# Recognizing a mixed nonpolar and charged surface on a TerB family protein

A surface that mixes nonpolar side chains with charged ones poses a chemical problem. Covering hydrocarbon is favorable, but it can also strip water from neighboring charges, which then need new partners. The site considered here, on a TerB family tellurite resistance protein from Alistipes indistinctus, is such a surface.

Target sequence: MLKLFTKSTRNQNSEVDQFYSQFSEEQKAAIICNLFVMMAADGNLHGNEKNLLNSICDSFSMPLEDIAVTKLARKGAEYASTILNDMELSQKEWYIMLLYSMIYADGHADEEEIDLLIHLAEQIGVSQEQCAKIIEKSISIMNQFIK

Starting minibinder, 94 residues: QKSPFKEIKYAFGEIEINGKPYIVFVLQYKTRKGKRNIYAVILKPNELDDDDREEVLDLIREIIEFADEHADDDDVDLDELYDLIDRLIDVLDQ

All structures and binding effects described here are computed, not measured in a laboratory.

The binder lays three strands across a largely helical site. They cover the target's nonpolar F36, V37, L45 and L64, among its charged K50, E65, R74, E78 and E112. Each variant is made from, and compared with, the best design so far, called the reference. At first this is the starting design.

## R36->L + D93->E

This variant may well bind far less tightly than the reference, according to the prediction. Binder R36, on the third strand, lies against target L116 and H119, while binder D93, on the second helix, pairs with target R74. Leucine removes a positive charge, and glutamate moves a negative one outward. The variant cannot be placed reliably on the target, and neither change is kept.

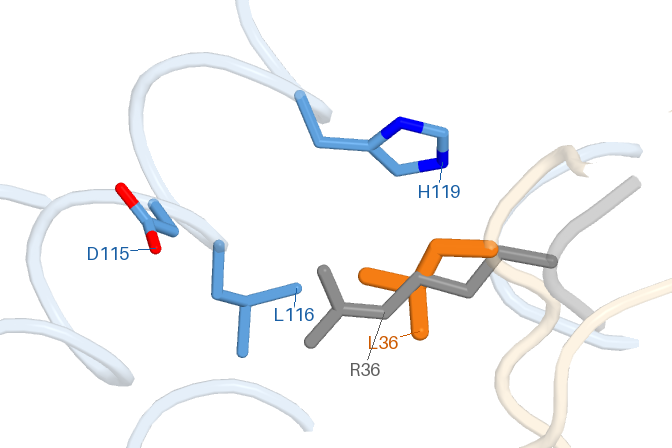
R36->L beside target D115, L116 and H119, with the old side chain gray, the new one orange and the target's residues blue. Throughout, dashed lines are the polar contacts of just the one model drawn; the text follows the consensus of the predictions, so the two can differ.

## I15->L + N18->K

Against the reference, this variant loses heavily on predicted affinity. Binder I15, on the first strand, touches target L45, and N18, in the following loop, hydrogen-bonds to target N54. Leucine shifts a branch point, and lysine replaces a short amide with a long cation. With no trustworthy bound structure, either could be responsible.

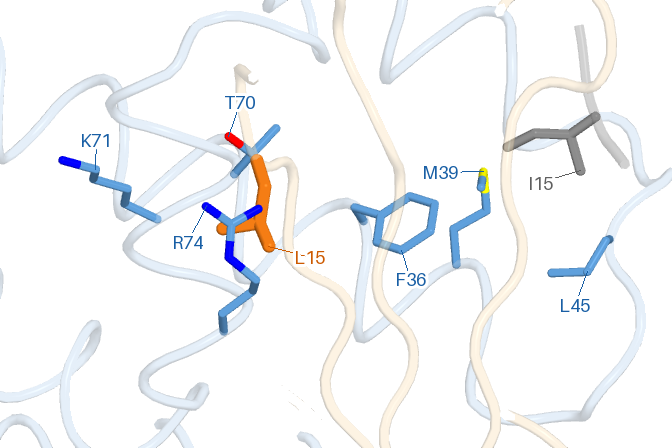
I15->L, with the variant laid onto the earlier design's pose, near target F36, M39 and L45.

## A40->V

The model suggests that A40->V leaves affinity far lower than before. Binder A40, on the third strand, rests on target F36 and makes a backbone hydrogen bond to target A73. The new geometry is uncertain, but where backbones approach this closely, valine's extra methyl groups plausibly have no room.

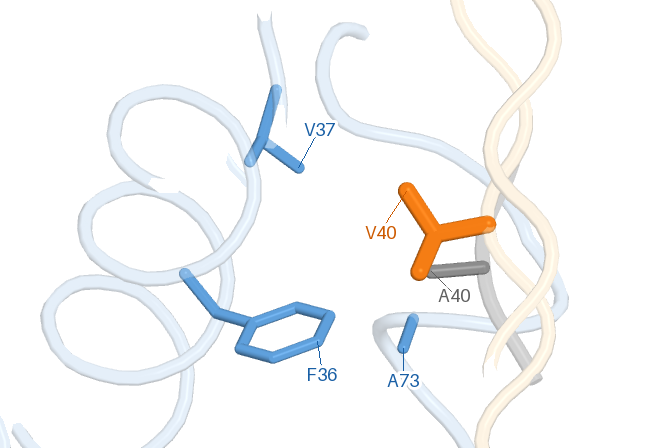
A40->V beside target F36, V37 and A73.

## K35->I + I38->L

Think of this pair as a large predicted downgrade to binding. On the binder's third strand, K35 forms a salt bridge with target E78, while I38 touches target V37 and bonds through its backbone to target A77. Isoleucine cannot sustain the salt bridge, and leucine reshapes the nonpolar contact. No dependable complex emerges, and the effects cannot be separated.

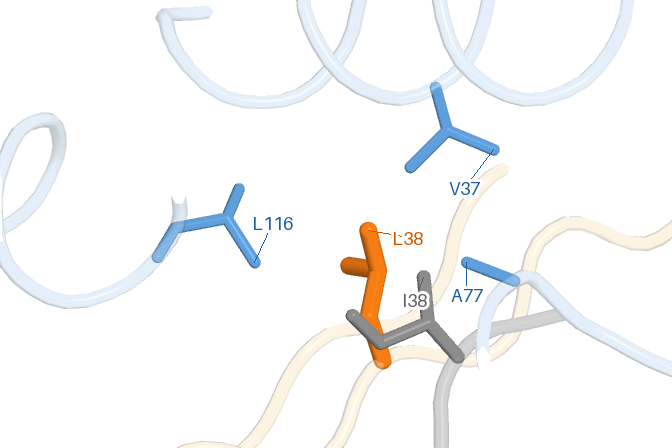
I38->L beside target V37, A77 and L116.

## V24->I + V26->W

The prediction marks this pair as affinity-reducing. Both valines sit on the binder's second strand against target F36, and V26 also meets target A40. Both replacements are larger, tryptophan greatly so. Crowding is a reasonable inference, although the variant's placement is too uncertain to show it.

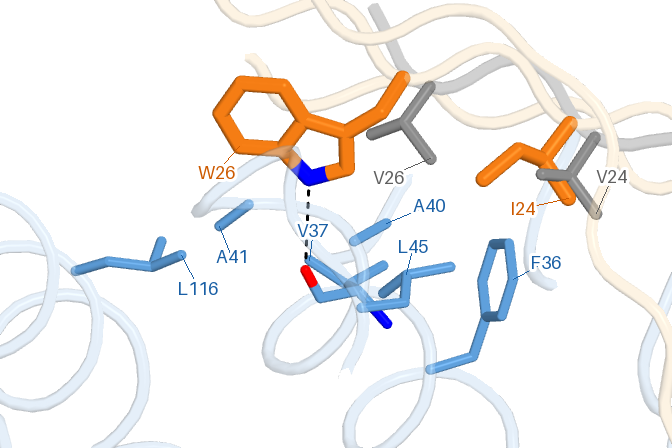
V24->I + V26->W near target F36, V37, A40 and A41.

## I42->V

Should the binder carry I42->V, its affinity is expected to fall sharply. Binder I42, on the third strand, contacts target F36 and L64. Valine keeps the branching and is only one carbon smaller, yet no well-defined complex results. The fit probably depends on isoleucine's full nonpolar reach.

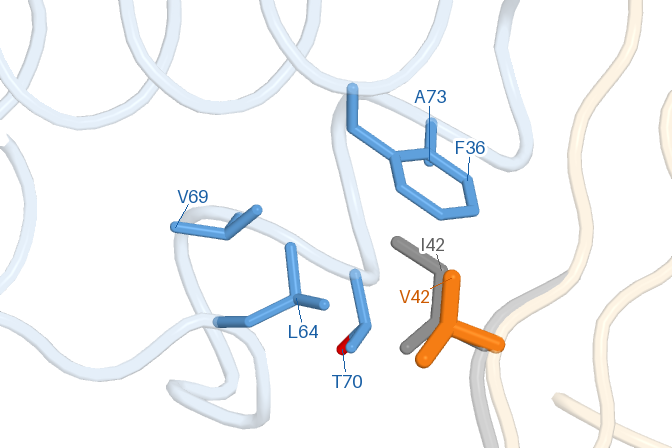
I42->V among target F36, L64, T70 and A73.

## I42->D

Taken alone, I42->D is predicted to make binding far weaker than in the reference. Aspartate puts a carboxylate where isoleucine meets target F36 and L64, and its own contacts cannot be assigned. Like valine, it offers less hydrocarbon, and it probably adds the cost of burying a charge.

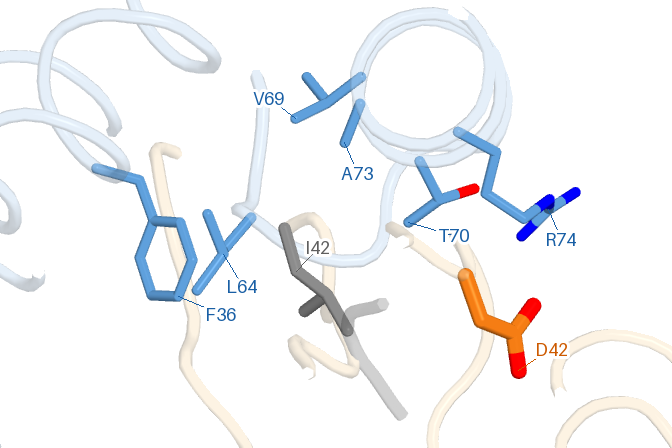
I42->D, with the variant laid onto the earlier design's pose, among target F36, L64, T70 and A73.

## F12->W + I17->V

On computed affinity, this variant loses to the reference by a wide margin. On the binder's first strand, F12 has no steady target contact, whereas I17 leans on target K50 and L64. Valine might shorten that reach, or tryptophan might disturb the binder's fold. The modelled complex is too doubtful to decide.

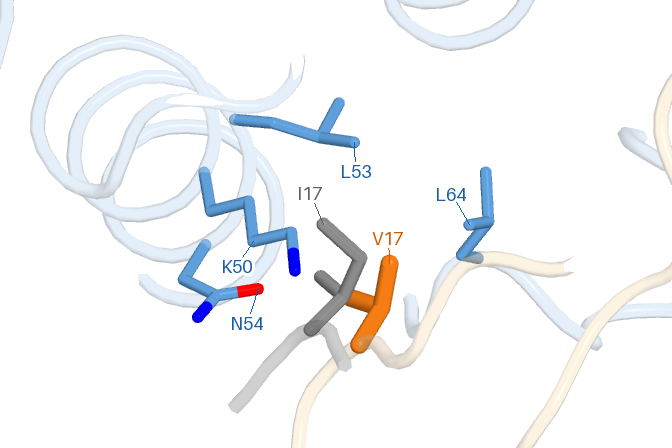
I17->V near target K50, L53, N54 and L64.

## A40->M + L92->E

The model suggests that these changes leave affinity much lower. Binder A40 sits close to target F36 and A73, and binder L92, on the second helix, lies along target R74. Glutamate could in principle pair with that arginine, but no reliable arrangement is found. The result fits the crowding inferred from A40->V, though methionine is not tested alone.

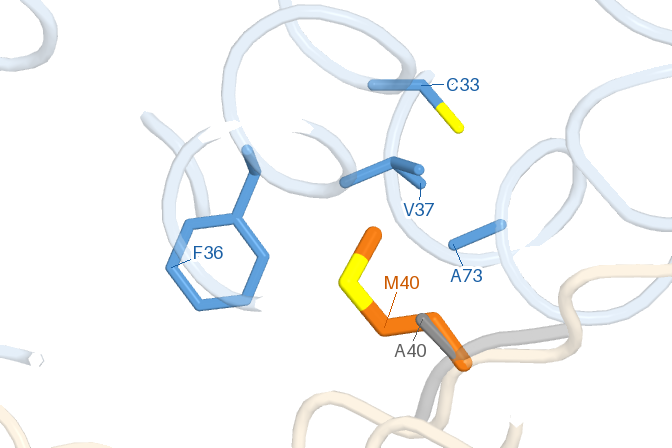
A40->M beside target C33, F36, V37 and A73.

## E14->S + E16->Q

Think of this pair as a steep downgrade to modelled binding. Both glutamates lie on the binder's first strand, where E14 has no lasting target contact and E16 only grazes target K50. The changes remove negative charge and leave the binder's placement unresolved. Such sparse contacts do not explain the loss.

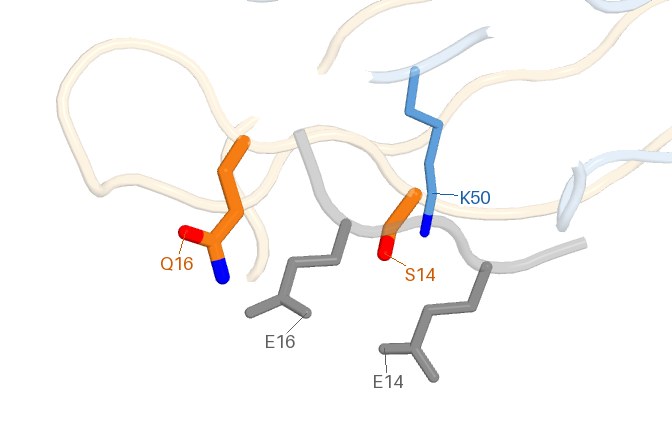
E14->S + E16->Q, with the variant laid onto the earlier design's pose, near target K50.

## E16->D + I38->L

The prediction classes this pair as strongly affinity-reducing. Aspartate shortens binder E16 near target K50, and leucine moves the branch of binder I38 beside target V37. The new contacts are unknown. Both variants containing I38->L fare badly, which casts suspicion on leucine, a poorer strand former than isoleucine, without isolating it.

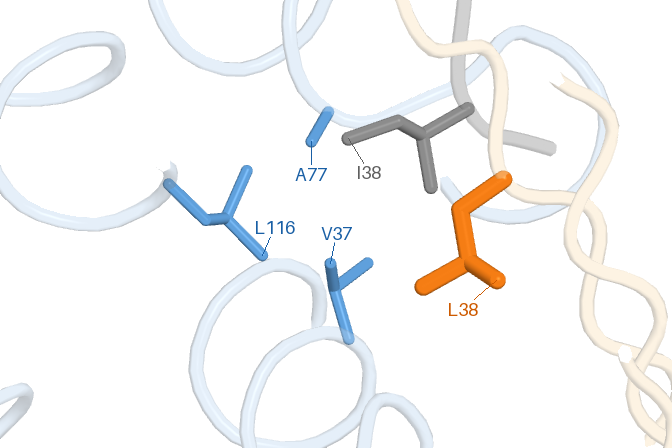
I38->L near target V37, A77 and L116.

## E14->Y + I17->R

Should the binder carry these changes, its predicted affinity drops steeply. Binder E14 has no steady partner on the target, while binder I17 contacts target K50 and L64. Arginine might be repelled by that lysine, but the complex is poorly defined and tyrosine may contribute. The starting design remains the reference.

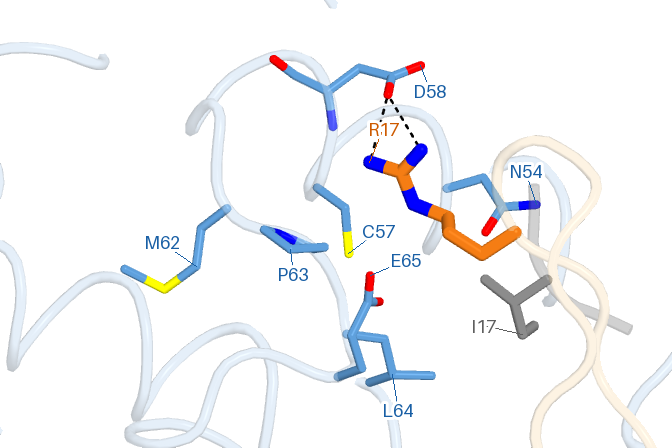
I17->R near target N54, D58, L64 and E65.

## Y22->F

Taken alone, Y22->F may well tighten binding, the prediction indicates. Binder Y22, on the second strand, lies against target L64 and E65 and hydrogen-bonds to the latter. Phenylalanine keeps the packing and gives up the bond. Elsewhere, binder R36 gains a salt bridge to target D115, and binder K35 loses its bridge to target E78.

A hydrogen bond helps only if it repays the water it displaces, and this hydroxyl may not. The variant becomes the reference.

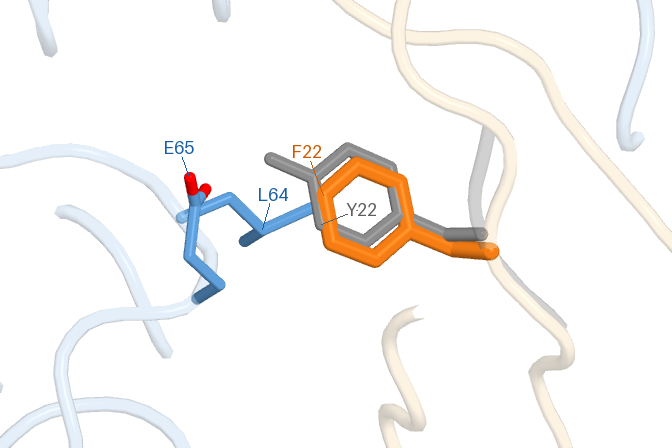
Y22->F beside target L64 and E65.

## I38->T + I89->D

Against the new reference, this variant wins on predicted affinity. Binder T38 gives up isoleucine's contact with target V37, keeps the backbone bonds to target A77 and E78, and adds a side-chain hydrogen bond to E78. On the binder's second helix, I89 only brushes target R74, whereas D89 forms a salt bridge with it.

Packing also shifts: binder V26 and A40 gain target A41 and A73 respectively, while binder R36 leaves target L116 and binder Y39 leaves target K75 and G76. Each change gives a charged target residue a polar partner, so either may supply the gain. Both are carried forward.

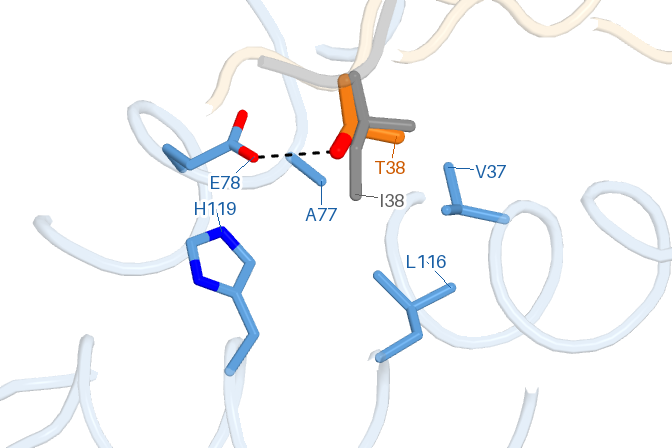
I38->T near target V37, A77 and E78.

## I17->N

The model suggests that I17->N leaves affinity about where it was. Binder residue 17 trades packing against target K50 for a hydrogen bond to target E65, and binder V26 regains target F36. However, binder K20 loses its salt bridge to target E65, and binder T38 its backbone bond to target A77. Gains and losses appear to cancel, and the change is not kept.

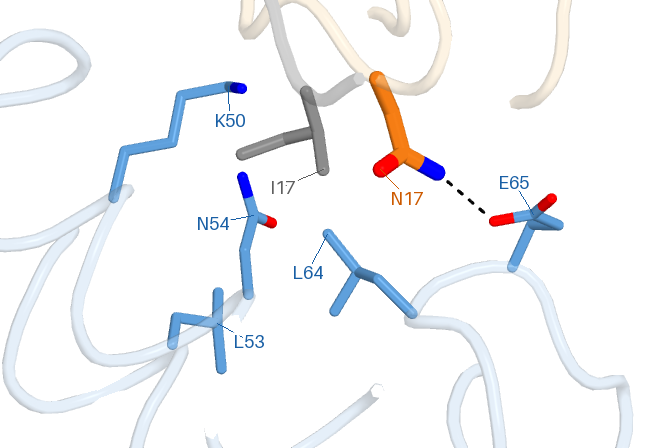
I17->N among target K50, L64 and E65.

## I17->M + P45->E

Think of this pair as a predicted upgrade to binding. In the reference, binder I17 rests only on target K50; the longer, flexible methionine also reaches target L53 and L64. Binder N18 gains a hydrogen bond to target N54, and binder K20 and I42 gain packing against target E65 and A73 respectively.

Binder loop position 45 has no steady target contact before or after. Methionine thus offers the more direct explanation, though an effect through the loop is possible. Both changes enter the reference.

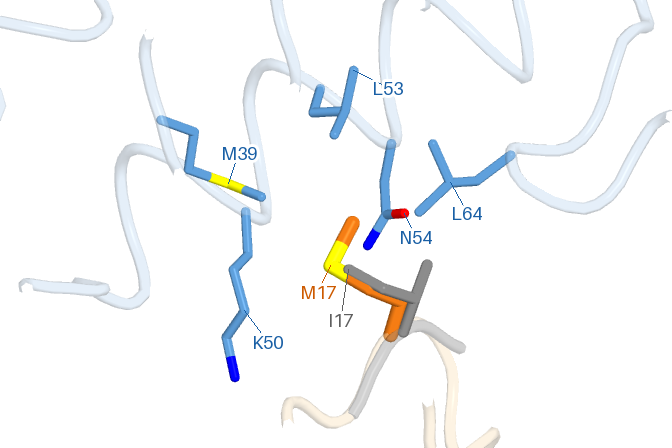
I17->M among target K50, L53 and L64.

## P4->M + R36->Y

The computed verdict on this pair is affinity-reducing. Binder P4, in a loop, touches target E111, a contact methionine does not maintain. Binder R36 pairs with target D115 and lies against target H119, whereas tyrosine only skims target E78 and H119. Binder V26 picks up target F36, but binder T38 loses its backbone bond to target A77. The lost salt bridge is a plausible cause, though not an isolated one, and the reference stands.

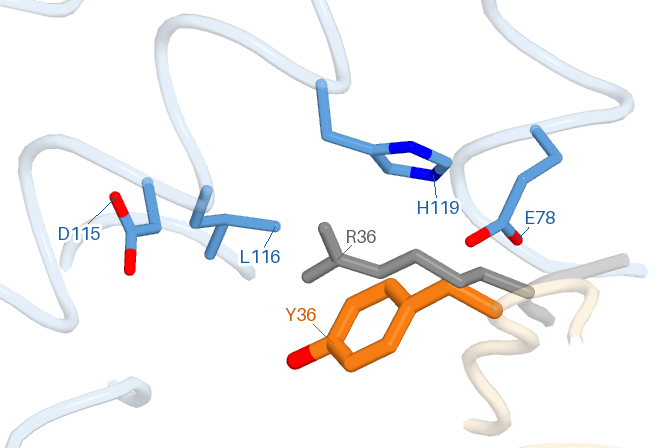
R36->Y near target E78, D115, L116 and H119.

## N18->K

Should the binder carry N18->K, its affinity is expected to hold roughly steady. This loop residue exchanges a hydrogen bond to target N54 for packing against it and a salt bridge to target D58, apparently an even trade. That points to I15->L as the likelier liability in the earlier pairing, although the background now differs. The change is not kept.

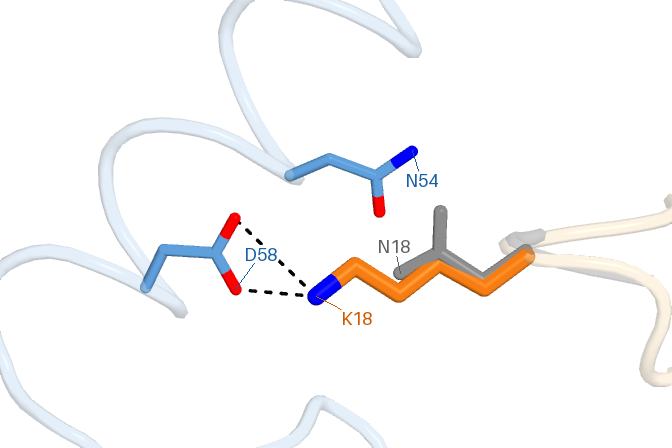
N18->K beside target N54 and D58.

## I17->M + Y22->F + I38->T + P45->E + I89->D

The best design overall carries these changes and is predicted to bind far better than the start, with a confidently modelled interface.

Final sequence: QKSPFKEIKYAFGEIEMNGKPFIVFVLQYKTRKGKRNTYAVILKENELDDDDREEVLDLIREIIEFADEHADDDDVDLDELYDLIDRLDDVLDQ

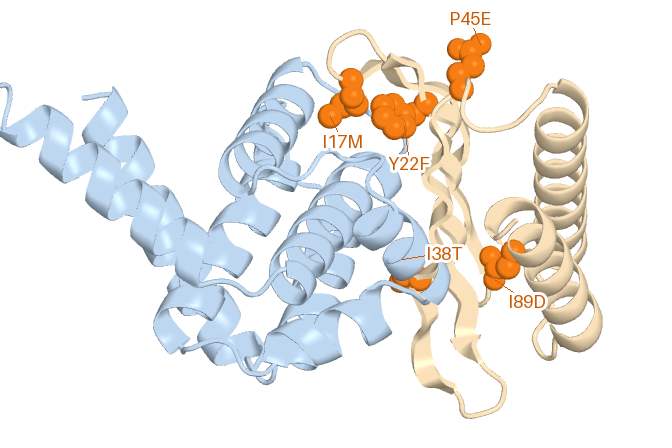
The whole final complex, with the target pale blue, the binder pale orange and the side chains that differ from the start as orange spheres.

## What this target wants from a binder

The predictions favor a closely fitted nonpolar center over target F36, L64 and A73. The clearest evidence is for a small alanine at binder position 40 and a full isoleucine at 42, with phenylalanine preferred over tyrosine at 22. Binder I15, V24, V26 and M17 extend this surface, though their support comes from paired changes, and position 17 also tolerates asparagine.

Around that center, the predictions favor polar partners for the target's charges: binder R36 for target D115, binder T38 for target E78, and binder D89 and D93 for target R74. Binder K9 and K20 pair with target E112 and E65 but are untested. Binder position 18 accepts asparagine or lysine.

The changes to avoid are extra bulk at binder position 40 and a shorter or acidic side chain at 42. With less certainty, the predictions also disfavor enlarging 24 and 26 together, placing leucine at 15 or 38, removing the acids at both 14 and 16, and giving up the arginine at 36.